User: How can a helical minibinder cover a surface where exposed hydrophobic side chains lie among backbone polar groups and charged residues? The target is the urease accessory protein UreD from Streptomyces.

Target: SLMQPVFWATCWAPEQLISASGSDLRVTTRAEVEGDGRLVLREEQILGRTGEPAGTLTSRLTVRHDGRTLLDQELACGPGAPGGWDGPAVLGGRRALGQLVVVDTAFADKPFEPALFGSAETGSAALTPLAGPAVLVTALAPDARLLRRLLDEAGAALGAGA

Starting binder: SRELLERAKELYKKLDALMEAAAEKKDDKEREENQAEFLQNFILAQQVRNLQWLVDEEDGDDDEEAEEILERYIKFFEKMIEEFEKALQ

Backbone model:
């Protein structure tokens, strides 16, 4: 399936997407933020149910602020994915991958440093400052519960709980 | 900004090679450690792509923010290279 939400100033946190074994899920997410608008955008993707092979997922995430591209990322993984199907979400017991994007003018006064945190056992994440007043967190976890917890913690740390 | 981006790409290529070398020293029984290093490589590749988008949008313009972000990534990659070089000794 194909999803193409577009936002001006909002919070977008859909339910987890599961790419079941044998499926080929295609998702496109596009966010537009204007002026001093705020965005909290969260995506959670699960590659197959516990104990079954992963499905195929192609996910593209684009975020723009005042017409300026801050992020344009495509992730493809799973058995049917061209070039890069062996991404981290298909290795071992790790089936959960997520992203959190926060655009907030408050970040202009307090820029973030790039960072890696977490562990293989509880889930790992990277914090990536973007152009403009924006940050991306990318997370990988063994399961959906740990992914959600990791993204909840990252969101609280970024002031994105509201 | 192009010079800073090329420096950041060079550092990422070196870091990626060090991460692969560290992963090759592990046997199949260290799968969890390989997965952690693969996650780090995946996340750092994402950071390099974000740097490319930053430079492409700001090609030659007066955006000191882009240069500040690139300098932060360069410092981060230098730190990570040091850590992996030490781990491989």
């Amino acid at each position: 399936s194909l999803m193409q939400p577009v936002f001006w100033a909002t919070c977008w946190a859909p339910e987890q997407l599961i790419s079941a074994s044998g499926s080929d899920l295609r998702v496109t997410t596009r966010a537009e933020v204007e002026g001093d608008g705020r965005l909290v955008l969260r995506e959670e993707q699960i590659l197959g149910r516990t104990g079954e092979p992963a499905g195929t997922l192609t996910s593209r995430l684009t975020v723009r602020h005042d017409g300026r591209t801050l992020l344009d990322q495509e992730l493809a993984c799973g058995p049917g994915a061209p070039g890069g199907w062996d991404g981290p979400a298909v290795l071992g017991g790790r089936r959960a991958l997520g992203q959190l994007v926060v655009v907030d003018t408050a970040f202009a006064d307090k820029p973030f440093e790039p960072a890696l945190f977490g562990s293989a056992e509880t889930g790992s994440a990277a914090l990536t400052p973007l152009a403009g007043p924006a940050v991306l967190v990318t997370a990988l976890a063994p399961d959906a519960r740990l992914l959600r917890r990791l993204l909840d913690e990252a969101g609280a740390a970024l002031g994105a709980g509201a | 900004s192009r010079e800073l981006l090329e420096r950041a790409k060079e550092l990422y290529k070196k870091l990626d090679a060090l991460m692969e070398a560290a992963a090759e020293k592990k046997d199949d029984k260290e799968r969890e450690e390989n997965q952690a290093e693969f996650l780090q490589n995946f996340i750092l590749a994402q950071q390099v792509r974000n740097l490319q988008w930053l430079v492409d949008e700001e090609d030659g313009d007066d955006d000191e923010e882009a240069e500040e972000i690139l300098e932060r990534y360069i410092k981060f990659f230098e730190k990570m290279i040091e850590e992996f070089e030490k781990a491989l000794q």

Expert: It has to bury nonpolar surface while offering hydrogen bonds to the polar groups it shields from water. Here binder helices 2 and 3 lie across the target's strands and neighboring loops. All structures and binding outcomes are computed predictions, without experimental support.

User: What happens with L39D and E68K?

Expert: Binder Leu39, on helix 2, rests against target Ser124 and Leu140, while Glu68, on helix 3, has no lasting contact. The pair is strongly favored by the calculation and becomes the working design. Asp39 still touches Leu140 and adds a salt bridge to target Arg95. Lys68 finds no partner, so the new charge pair is the likelier cause, though neither mutation is tested alone.

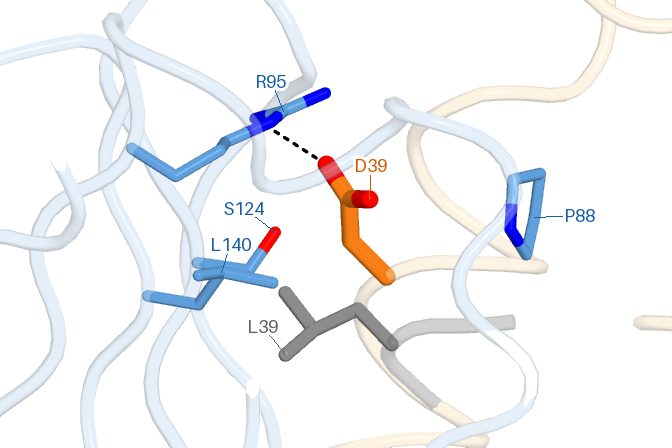
L39D is shown with the old side chain gray, the new one orange, and target residues including Arg95 and Leu140 blue. Only one of the repeated predictions is pictured each time, with dashes for its possible hydrogen bonds; the discussion ignores those that don't recur across predictions.

User: What about W53Q with F76N?

Expert: Binder Trp53, on helix 2, covers the target strand from Thr69 to Asp72. Phe76, on helix 3, covers target Pro114, Ala115 and Leu116. This trial ranks far worse than the working design. Gln53 retains only Asp72 and Asn76 only Pro114, suggesting that small amides cannot replace the surface these rings bury.

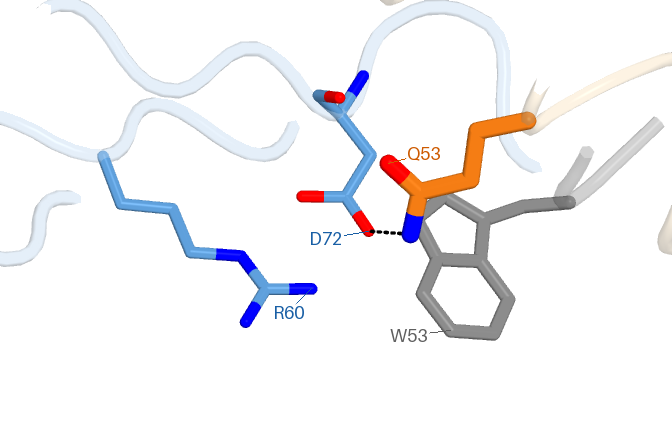
W53Q appears near target Arg60 and Asp72, with the old binder overlaid on the new pose.

User: And L54V with E58T?

Expert: Binder Leu54, on helix 2, meets target Leu130 and Ala131, while Glu58, in the following loop, has no steady partner. The variant is predicted to bind much more weakly. Val54 loses Leu130, and Thr58 merely grazes target Arg68. Valine may be too short for this hydrophobic contact.

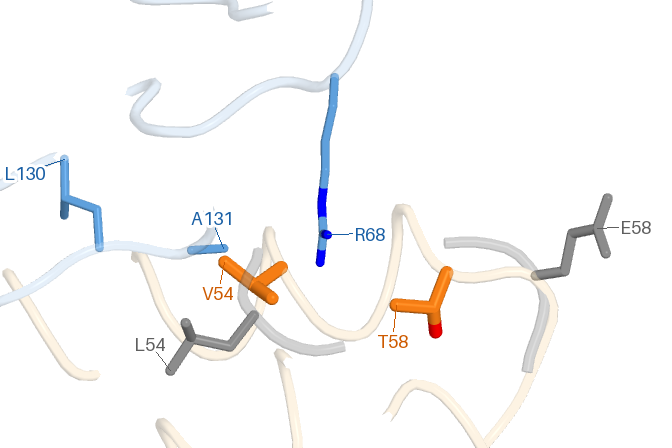
L54V and E58T are shown with target Arg68, Leu130 and Ala131.

User: How does W53Q fare alongside R49K?

Expert: Binder Arg49 hydrogen-bonds to the backbone of target Glu74, just beyond the stretch under Trp53. The combination ranks worse. Lys49 loses contact, and Gln53 bonds to the target's Asp72 backbone but leaves Thr69, Leu70 and Leu71. That hydrogen bond apparently cannot offset the combined losses.

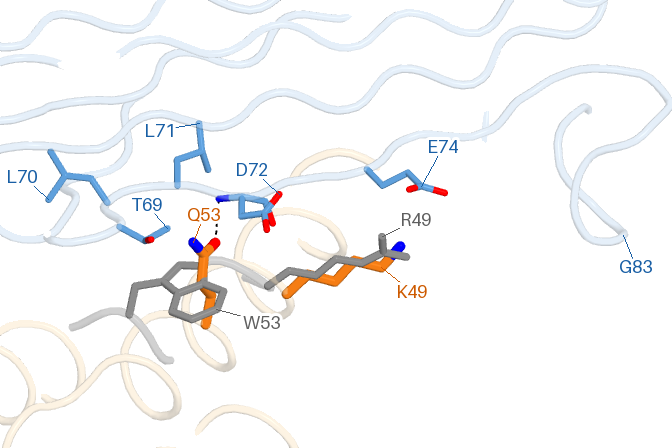
W53Q and R49K appear beside target Thr69 through Asp72 and Glu74.

User: What do W53N, E57N, I69D and F84M do together?

Expert: Besides the strand-covering Trp53, these replace the binder's unengaged Glu57 and its helix 3 residues Ile69 and Phe84, which touch target Pro129 and Leu116 respectively. The set underperforms by a wide margin in silico. The pose shifts, Asn53 holds only the target's Asp72 backbone, Asn57 brushes that residue, and Met84 disengages. Asp69 gains a salt bridge to target Arg68, but the lost nonpolar contact probably matters more.

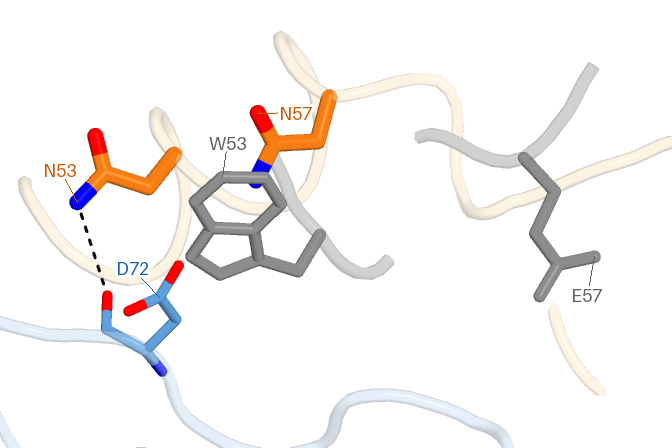
W53N and E57N are shown near target Asp72, with the old binder superimposed on the new pose.

User: What about Q46K and R72K?

Expert: Binder Gln46 skims target Gln73 through Leu75. Arg72, on helix 3, lies against target Pro111, Glu113 and Pro114 and bonds to the Phe112 backbone. The ranking is essentially unchanged, so the working design stays. Lys72 forms a salt bridge with Glu113 but loses Pro111 and Phe112, while Lys46 replaces binder Arg49 at the target's Glu74 backbone. These look like even trades.

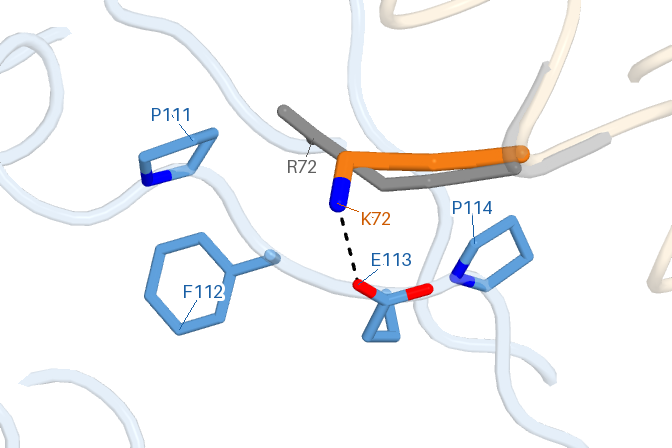
R72K appears beside target Pro111 through Pro114.

User: And Q40A, I69N, Y73F and F84L?

Expert: Binder Gln40 and Phe84 touch target Leu116, and Ile69 touches Pro129. Tyr73, on helix 3, sits against target Pro114, Thr128 and Pro129, bonding to the Pro129 backbone. The calculation strongly disfavors this set. Ala40 keeps Leu116, but Leu84 loses it, Asn69 leaves Pro129, and Phe73 lacks the hydroxyl for that bond. Any of these losses could contribute.

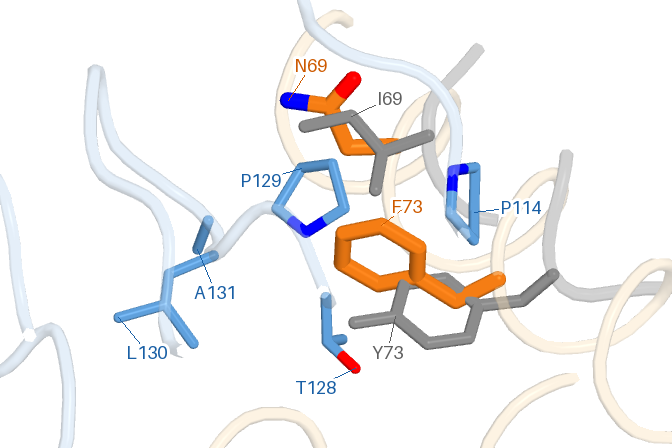
Y73F and I69N are shown with target Pro114 and Thr128 through Ala131.

User: What follows from L44F and R49L?

Expert: On binder helix 2, Leu44 touches target Leu116 and Arg49 bonds to the Glu74 backbone. The pair is expected to reduce affinity greatly. Phe44 gains no new partner, and Leu49 has none. The missing hydrogen bond or crowding by the ring could be responsible.

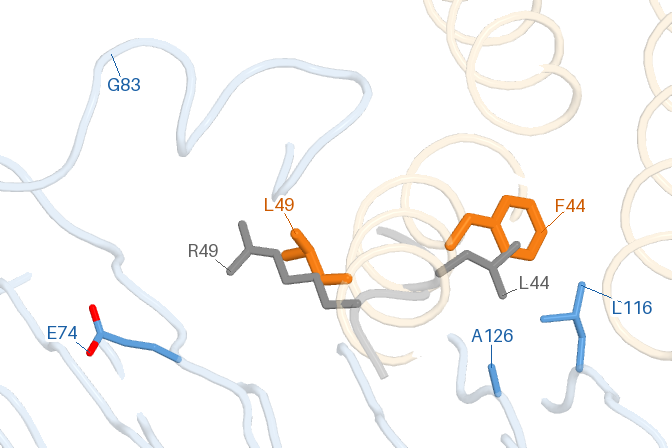
L44F and R49L appear with target Glu74, Leu116 and Ala126.

User: How about Q47H with R72Y?

Expert: Binder Gln47, on helix 2, nestles against target Ala126 and Leu136 and hydrogen-bonds to Thr128 and Thr138. Arg72 holds the target loop around Phe112. The result ranks far worse. His47 keeps its neighbors but loses the bonds to Thr128 and the Thr138 backbone, and Tyr72 touches only Pro114. Rigid rings may reach these polar partners less readily than flexible side chains.

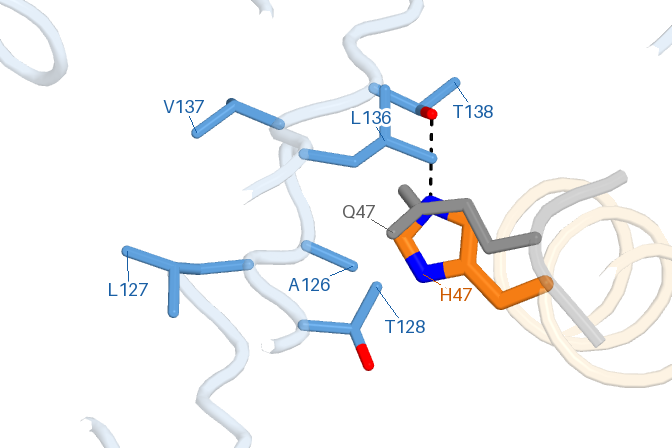
Q47H is shown among target Ala126, Thr128, Leu136 and Thr138.

User: And N50Y with F84H?

Expert: Binder Asn50, on helix 2, touches target Leu71 and bonds to Gln73 and the Asp72 backbone, while Phe84 meets Leu116. Predicted binding is about the same, and neither mutation is kept. Tyr50 instead lies on target Thr128 and Leu130 and bonds to the Ala131 backbone, while His84 disengages. Either Phe84 contributes little or the tyrosine compensates.

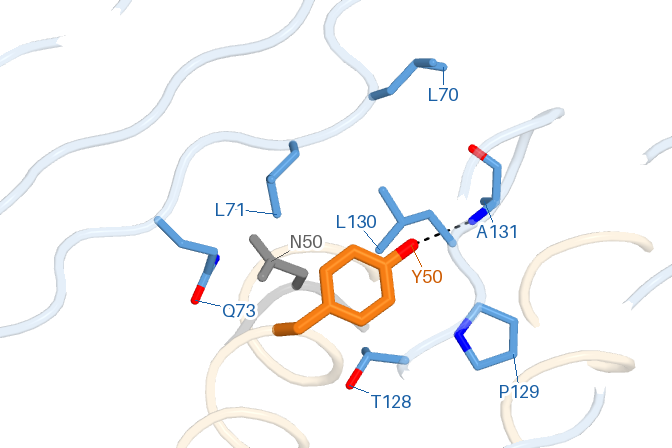
N50Y appears with target Leu71, Gln73, Thr128, Leu130 and Ala131.

User: What of A36V, L54I, Y73W and F76L?

Expert: Binder Ala36 touches target Ser119, Leu54 meets Leu130 and Ala131, and Tyr73 and Phe76 cover the patch around target Pro114. This variant is predicted to bind far more weakly. Val36 adds target Ala120, but Ile54 trades its packing for a backbone bond to Arg68, Trp73 keeps only Thr128, and Leu76 only Pro114. Shape seems to matter beyond hydrophobicity.

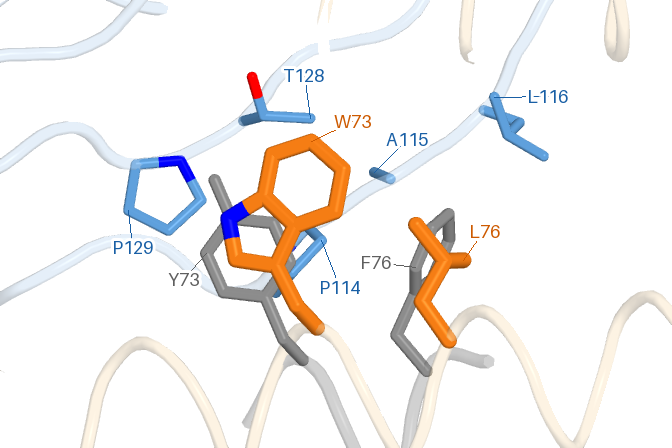
Y73W and F76L are shown with target Pro114 through Leu116, Thr128 and Pro129.

User: How do D39M, F42Y, L54V and Y73F fare?

Expert: Binder Asp39 pairs with target Arg95, Phe42 touches Leu91, Leu54 reaches Leu130, and Tyr73 bonds to the Pro129 backbone. The set is heavily disfavored by the calculation. All those interactions disappear, although Met39 settles against target Ser124, Ala125 and Leu140, and Tyr42 against Leu75 and Val90. The new packing apparently falls short, but no single cause is isolated.

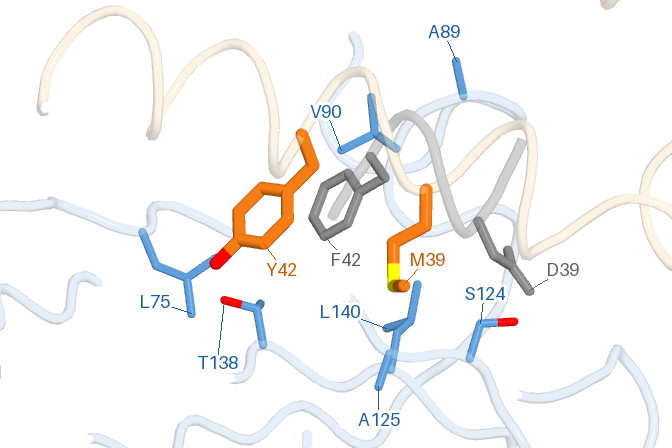
D39M and F42Y appear among target Leu75, Val90, Ser124 and Leu140.

User: What if R72K accompanies F76N?

Expert: Binder Arg72 and Phe76 together span target Pro111 through Leu116. The pair underperforms severely in silico. The pose shifts, Lys72 only skims the loop, and Asn76 loses Ala115 and Leu116. Since R72K is tolerated alongside Q46K, losing the ring is the likelier cause.

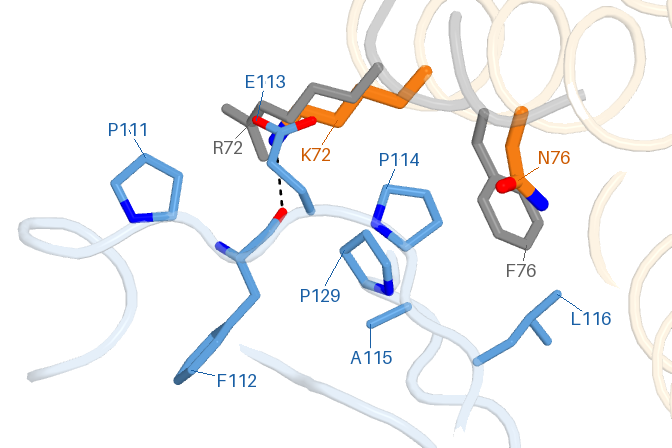
R72K and F76N are shown along target Pro111 through Leu116.

User: And F42V with L54Q?

Expert: Binder Phe42 contacts target Leu91, and Leu54 contacts Leu130 and Ala131. This trial ranks much worse. Val42 touches target Val90 instead, and Gln54 makes only glancing contacts. Shrinking one side chain and making the other polar probably loosens helix 2 at separate hydrophobic patches.

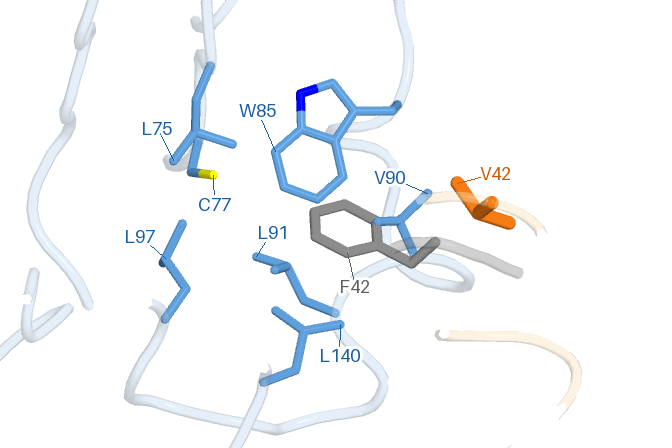
F42V appears among target Leu75, Val90, Leu91 and Leu97.

User: What about E32K, A45S, R72K and F76Y?

Expert: Binder Glu32 and Ala45, on helix 2, have no stable partners, while Arg72 and Phe76 line target Pro111 through Leu116. The set ranks better and becomes the working design. Lys72 keeps the Phe112 backbone bond and adds a salt bridge to Glu113, and Tyr76 preserves the ring's contacts. Lys32 and Ser45 remain unengaged. The charge pair may help when a ring supports it, but R72K gives no gain in its other combinations, so the contacts leave the cause unsettled.

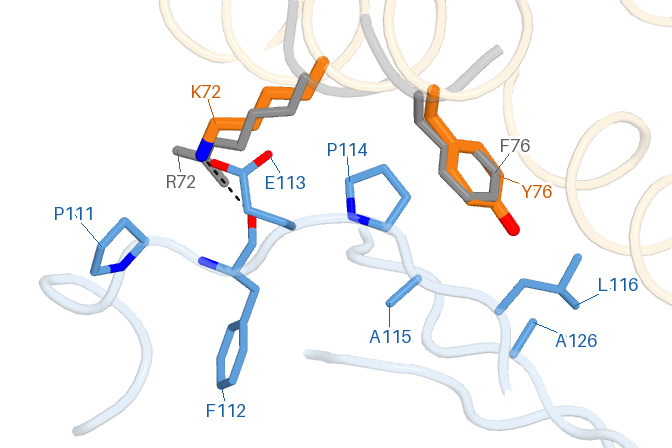
R72K and F76Y are shown beside target Pro111 through Leu116.

User: Which design is best overall?

Expert: This working design, which carries E32K, L39D, A45S, E68K, R72K and F76Y. It ranks far better than the start, and its interface is confidently predicted.

Final binder: SRELLERAKELYKKLDALMEAAAEKKDDKERKENQAEFDQNFILSQQVRNLQWLVDEEDGDDDEEAEKILEKYIKYFEKMIEEFEKALQ

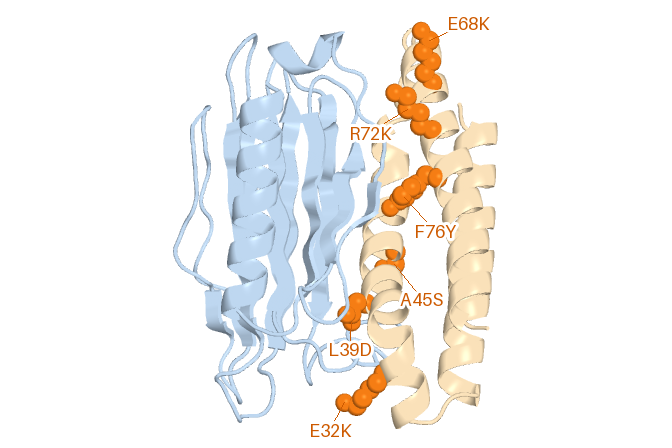
The whole complex shows the target in pale blue and the binder in pale orange, with side chains that differ from the start as orange spheres.

User: What does this target want from a binder?

Expert: On binder helix 2, the predictions favor a carboxylate at 39 near the target's arginines, pairing with Arg94 in the final model. They favor large hydrophobic groups too: Phe42 among target Leu75, Val90 and Leu91, Trp53 across Thr69 through Asp72, and Leu54 against Leu130. Between these, a flexible amide at 47 bonds to target Thr128. Binder Ile43 is well packed but untested.

On helix 3, they favor a long positive side chain at 72 beside target Glu113, tyrosine at 73 for the Pro129 backbone, and phenylalanine or tyrosine at 76 over Pro114 through Leu116.

They disfavor combinations that shrink the rings at 42, 53 or 76, replace Leu54 or Tyr73, or put rings at 47 and 72. Variants replacing binder Arg49 also rank worse, although it lacks a steady contact in the final model. Because every trial combines mutations, each preference remains an inference.